# Side-chain changes in a minibinder against RimM

The target was ribosome maturation factor RimM from Flavobacteriales, and the starting design was an 80-residue minibinder. All structures were modelled, and each change's effect on binding was computed rather than measured.

Target sequence: MTKEDCFELGVISKTFSFRGEVILYIDSDQPEHYYNMDMILLEINKKLVPFFIEESKVHKVNQLRVKFDNVADETDAKRLTKKKVFLPLAALPELEDDQFYYHEIIGFTLVDQDDNKVGEILEYIDNAVNPMLEVSYNGKEALIPYNDNSHIAINKKDRELKVEIPEGLLAIYE

Starting design: QEEFDFSDFTEEDLKEIARLSEKRKKFLDKYGLPYSIREILISLAALIAFLKGKKGSDSSSSSSSSSSSSSKKSPSKRKR

Backbone model:
């Protein structure tokens, strides 16, 4: 299982006791979805290594106190701090029909404001200033601005994302 | 395919790998994720090696090669 099949949930932030417990910071707007996990993946040497949860308890809203199997004391627990925590994408909670995870729209058809099919979404480019969709259009890879203002609708059943495309933009790729 | 070698593991390590393999399968089954016995054993061997303080001293994976540029952050619901 590679990082491409997973999402980053958070990080082991610190140790918590002499018995090898740690604090897992959950980087989510709804951390409660992750309070009852049996296993997580830690990134160690750029590989995802499974660690099994023996016990867990909510410490604070975004902080879970975790006892891992085979992590017996504070010395062992310290080796886990600052490690990134991953889960499989399949562990993501279901979203409402009008919401989506960005990985879900890869392979969707981009549709413009006039219901014209543009092409297949190849990638989401997370640019802090100007987020873009990379779309297969006219044999080329077109970059289409995508944000809350240009978003119109998503249809997960039909695998379509409807986006307002600036007039004249597609002509550049023709 | 990577070859899996038990020669460096004690009998106690192998018992622990067997016990943990069932937990790993249960987790993967819970999410409907496919797996092979080989993949399960390789991942558990990495865990055991880490717990014992081994750093993969066989540095055979020198292919730290091309930097993986596409580290995805936490998926968020970007739209409604």

The binder laid two helices across the target's strands. In helix 1, L20, K23, R24, F27 and Y31 covered a nonpolar surface formed by target M39, P50, F52, P88, A90 and A91. Binder R19 and K23 formed salt bridges with target D69, and binder K30 with target D38. Helix 2 brought S43, L44, L47 and F50 against target V49 through F52, with F50 also reaching target R79 and L80. Beyond a serine-rich linker, the binder's tail touched target F7, E8, L92, L95, Y101 and Y102.

Each variant was made from the current lead, initially the starting design, and compared with it.

## 1. L51E

Binder L51, in helix 2, packed against target N70. Changing it to glutamate was predicted to weaken binding sharply, and the variant was dropped. No reliable pose emerged, so no new contacts could be assigned. A carboxylate is costly to shield from water and would lie near the acidic target D69, either of which could have contributed.

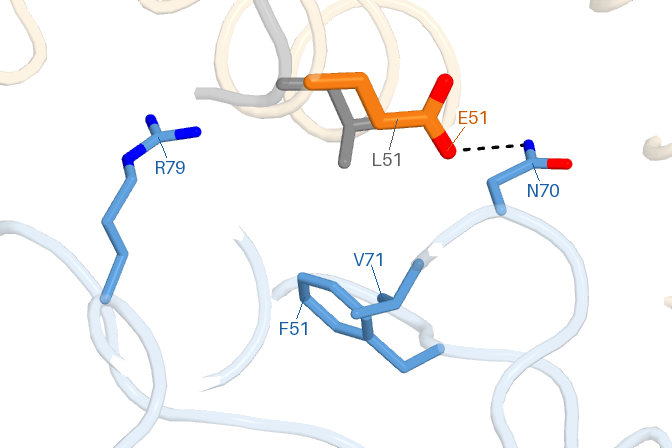
L51E near target F51, N70, V71 and R79, with the old side chain gray, the new one orange and target residues blue. Each close-up shows one of several predicted models, with close polar atoms joined by dashes; the text follows the consensus of the predictions, so the two can differ.

## 2. K79Y

Binder K79, in the tail, only grazed target Q99. When K79Y was introduced, predicted binding held steady, and the lead was unchanged. The tyrosine packed against target F100, Y102, Y146 and H151, and its backbone hydrogen-bonded to that of F100. However, binder P75, K77 and R78 lost their packing on target F7, L95 and Y102, respectively. The tail appeared to have traded one set of contacts for another.

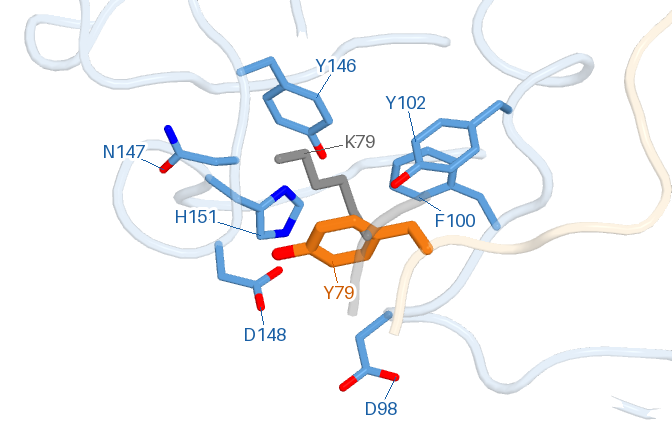
K79Y beside target F100, Y102, Y146 and H151.

## 3. F50A

Binder F50, in helix 2, sat among target I44, F51, R79 and L80 and made a backbone hydrogen bond to R79. F50A was expected to lower affinity greatly and was not kept. The variant could not be placed on the target with confidence. Alanine's methyl group probably left most of this largely nonpolar pocket empty.

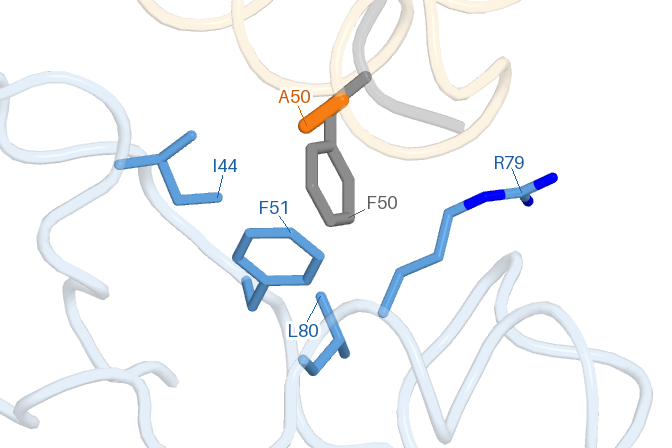
F50A among target I44, F51, R79 and L80.

## 4. S43W

Binder S43, in helix 2, rested against target P50. Taken alone, the S43W variant was predicted to bind far less tightly than the current lead, and it was discarded. Modelling gave no dependable complex. Serine is small enough to let the helix approach the target strand closely, and a bulky indole may not have fitted between them.

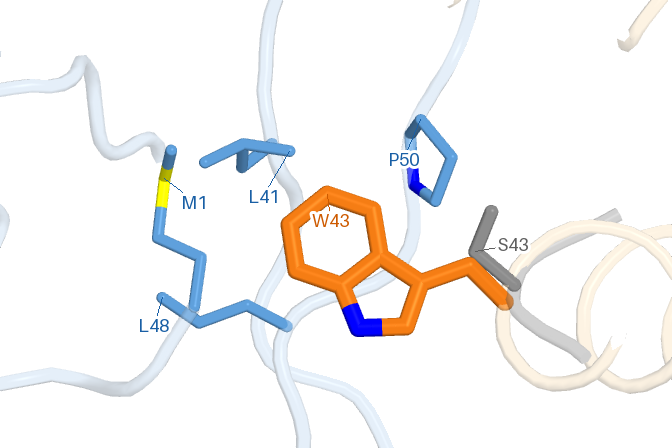
S43W near target M1, L41, L48 and P50.

## 5. E16D

Binder E16, in helix 1, hydrogen-bonded to target N70 while lying close to the like charge of target D69. Shortening it to aspartate left predicted binding as it was, so E16 stayed. Aspartate kept the hydrogen bond and no longer approached D69 closely. The lack of a gain suggested that the repulsion had cost little.

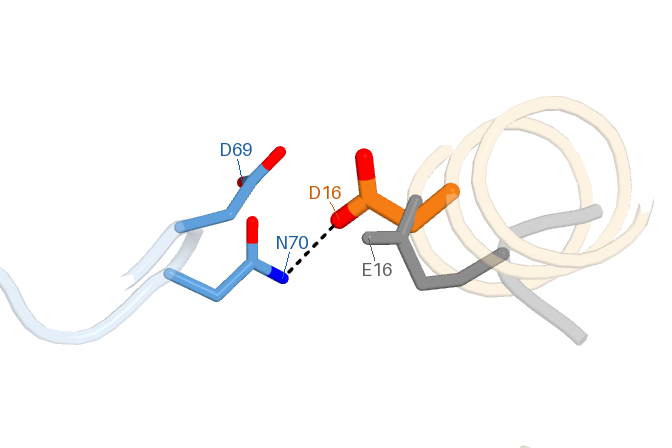
E16D beside target D69 and N70.

## 6. F50H

This variant placed histidine at binder F50, whose ring packed on target I44, F51, R79 and L80. With F50H in the current lead, predicted binding declined steeply, and the change was rejected. No trustworthy pose was obtained. Histidine is flat and aromatic but smaller and more polar than phenylalanine, so aromaticity alone did not seem to satisfy the pocket.

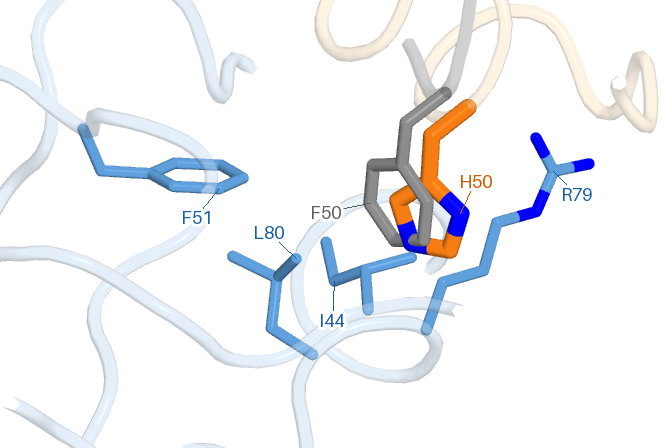
F50H among target I44, F51, R79 and L80.

## 7. F50I

Here isoleucine replaced binder F50 in the pocket between target I44, F51, R79 and L80. F50I was expected to reduce affinity severely, and phenylalanine was retained. The binding mode was again unresolved. Isoleucine is hydrophobic but shorter and branched near the backbone. Together, the three substitutions implied that the pocket needed a side chain that was at once large, flat and nonpolar.

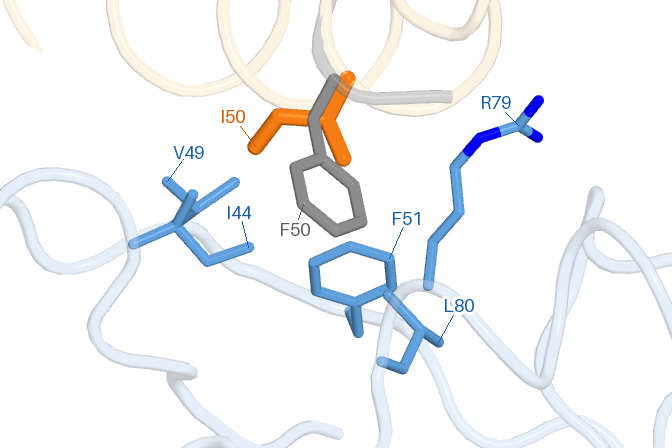
F50I among target I44, V49, F51, R79 and L80.

## 8. F27Y

Binder F27, in helix 1, packed against target M39 and P88. On its own, F27Y gave a variant predicted to bind more tightly, and it became the current lead. Tyrosine packed against the same residues, and no hydrogen bond to the target was seen for its hydroxyl. The hydroxyl may have suited the polar border of this patch, near target D38, but the contacts did not explain the gain.

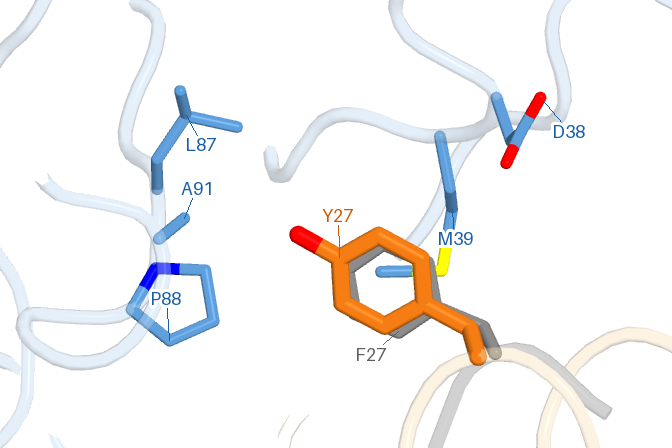
F27Y near target D38, M39, L87, P88 and A91.

## 9. R78F

In the model of the new lead, binder R78 in the tail packed against target F100, Y102, Y146, D148 and H151. It also formed a salt bridge with D148, hydrogen bonds to Y146 and H151, and a backbone hydrogen bond with F100. Changing it to phenylalanine preserved predicted binding, and the lead kept R78.

The ring retained the packing and the backbone bond but lost the polar side-chain interactions, while binder K73 gained contact with target E8. Packing in this aromatic site may have compensated for the lost charge pairing.

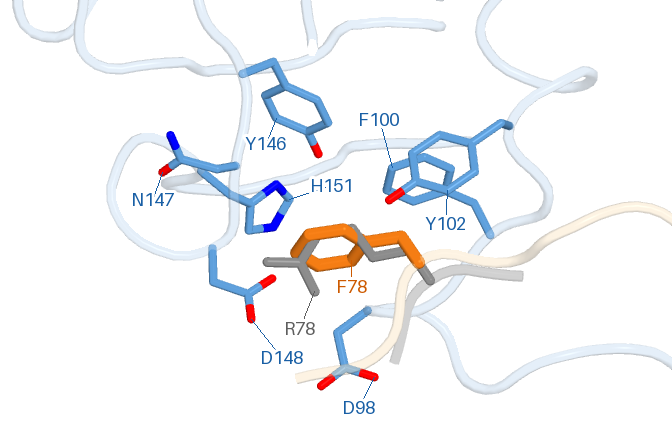
R78F among target F100, Y102, Y146, D148 and H151.

## 10. E39F

Binder E39, in helix 2, hydrogen-bonded to the backbone of target M1. When E39F was introduced, predicted binding fell markedly, and the variant was set aside. Phenylalanine packed against M1 but could not make the hydrogen bond. A carboxylate plausibly suited the target's polar amino terminus better than a ring, although this exchange did not clearly account for so large a loss.

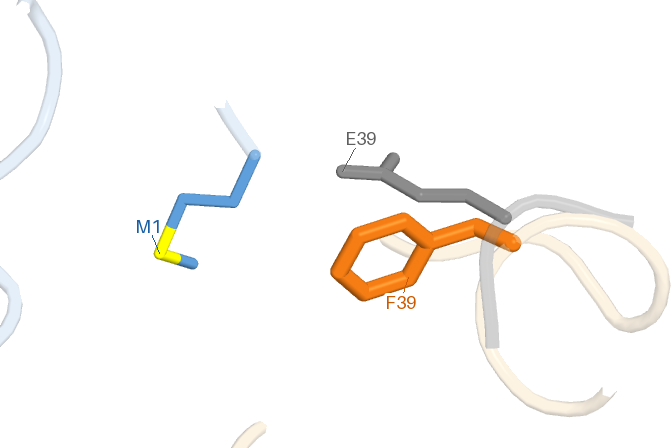
E39F beside target M1.

## 11. R24Y

Binder R24, in helix 1, lay across target M39, P50 and F52. R24Y was expected to raise affinity, and the variant, which also carried F27Y, became the current lead. Tyrosine contacted the same residues. Arginine had held a charge over a nonpolar patch without a salt bridge to the target, so a rigid, neutral ring probably matched the methionine, proline and phenylalanine surfaces better.

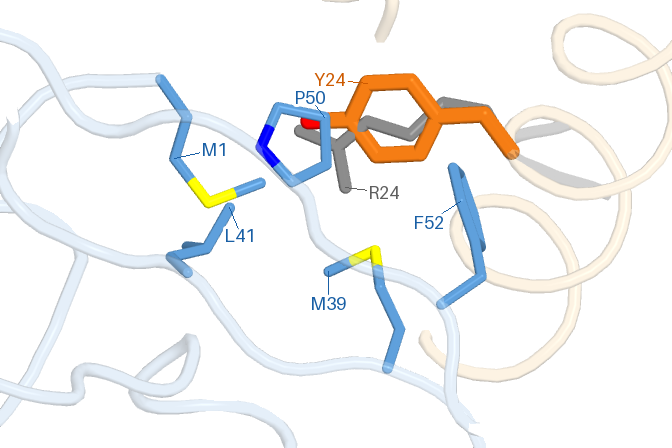
R24Y near target M1, M39, L41, P50 and F52.

## 12. L51V

In the current lead, binder L51 in helix 2 packed on target N70 and made a backbone hydrogen bond to target R79. The L51V variant was predicted to bind about as tightly and was not adopted. Valine kept both interactions, although binder L47 lost its packing on target V49. Considered alongside L51E, this suggested that the position tolerated a smaller nonpolar side chain much better than a negative charge.

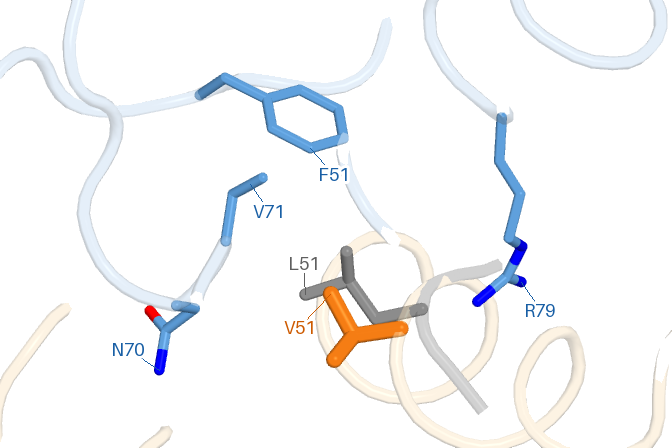
L51V near target F51, N70, V71 and R79.

## 13. S62L

Binder S62, in the linker, had no persistent contact with the target. Changing it to leucine left predicted binding essentially unaltered, and the lead stood. Leucine found no lasting partner either, presumably because the flexible linker did not hold it against a target surface.

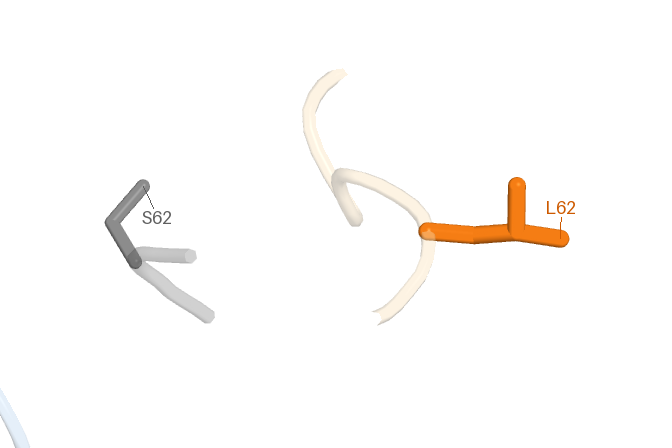
S62L, with the old binder laid onto the new pose and no target residue close enough to draw.

## 14. D58F

Binder D58, earlier in the linker, only brushed target R79. With D58F introduced, computed binding stayed level, so the change was not carried forward. Phenylalanine made no stable target contact, and binder P75 lost its packing on target H103. Despite the opposite charges, the fleeting encounter between D58 and R79 had apparently contributed little.

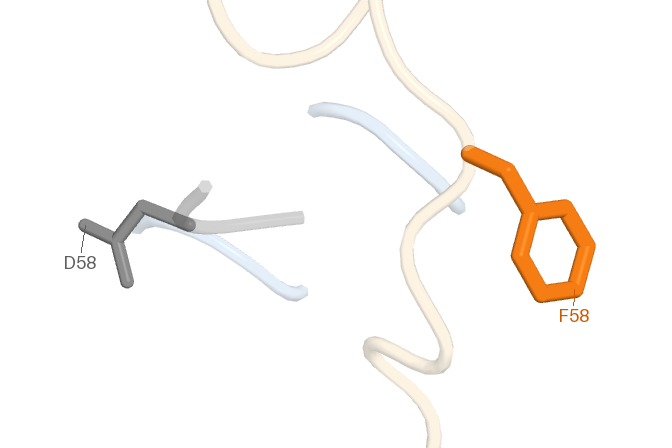
D58F, with the old binder laid onto the new pose and no target residue within drawing range.

## 15. K72S

Binder K72, in the tail, shared a backbone-to-backbone hydrogen bond with target E8. K72S was expected to leave affinity intact, and the lead remained the same. Serine made the same bond, consistent with an interaction that depended on the main chain and did not need lysine's charge.

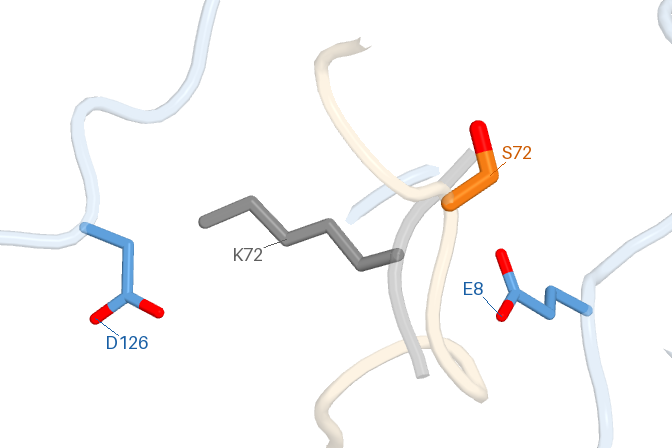
K72S near target E8 and D126.

## 16. S65A

Binder S65, in the linker, made no consistent contact with the target. Taken alone, the S65A variant was predicted to bind much like the current lead and did not replace it. Alanine also stayed clear of the target, so the lost hydroxyl probably had no role at the interface.

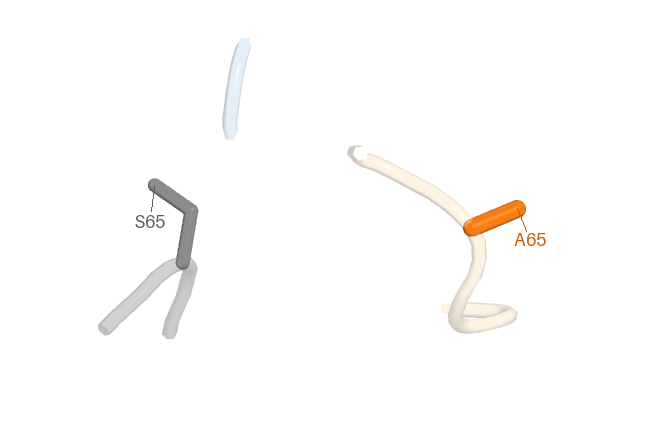
S65A, with the old binder laid onto the new pose and no target residue near enough to show.

## 17. L20Q

Binder L20, in helix 1, packed against target F52. Changing it to glutamine weakened predicted binding, and leucine was kept. Glutamine still touched F52 and added a hydrogen bond to target D69, but binder L44 lost its own packing on F52. The new bond, which would compete with water, probably did not repay the poorer hydrophobic cover of that ring.

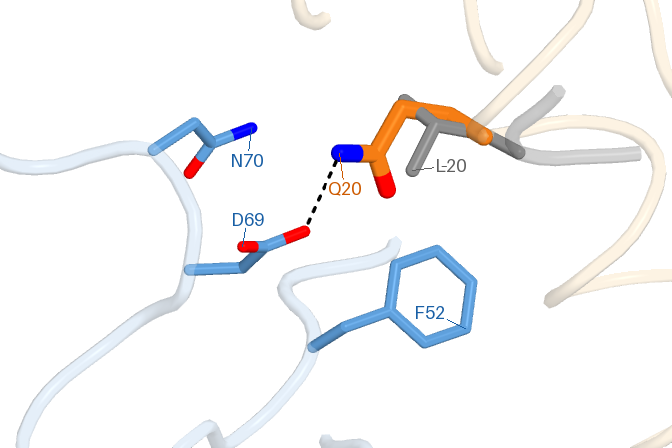
L20Q beside target F52, D69 and N70.

## The best design

The best design carried F27Y and R24Y, each of which had improved predicted binding in its own step. Its interface was modelled with confidence, and it was predicted to bind far better than the starting design.

Final sequence: QEEFDFSDFTEEDLKEIARLSEKYKKYLDKYGLPYSIREILISLAALIAFLKGKKGSDSSSSSSSSSSSSSKKSPSKRKR

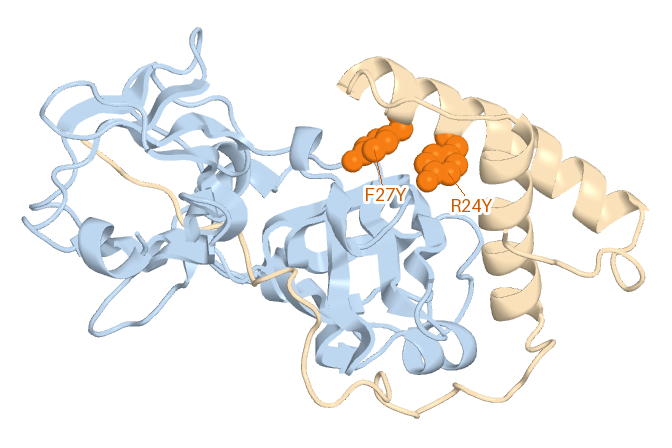
The final complex, with the target pale blue, the binder pale orange and the side chains that differ from the start as orange spheres.

## What the predictions favor against RimM

The predictions favored nonpolar and aromatic cover of the target's strands. Tyrosine was preferred to arginine at binder position 24, over target M39, P50 and F52, and to phenylalanine at position 27, against target M39 and P88. Leucine suited position 20, on target F52, better than glutamine. The pocket formed by target I44, F51, R79 and L80 called for phenylalanine at binder position 50, where alanine, histidine and isoleucine all brought large predicted losses.

Nearby, the models favored a small residue at binder position 43, leucine or valine at 51, and glutamate at 39. Tryptophan at 43, glutamate at 51 and phenylalanine at 39 were the changes to avoid. The binder's salt bridges to target D38 and D69 persisted in the final model but were not tested, and either acidic residue served at binder position 16.

The tail made several backbone hydrogen bonds and accepted each side-chain change tried, as did the linker, but neither yielded a predicted gain. Among the positions examined, those on the two helices, facing the target's nonpolar patches or its amino terminus, mattered most for predicted binding.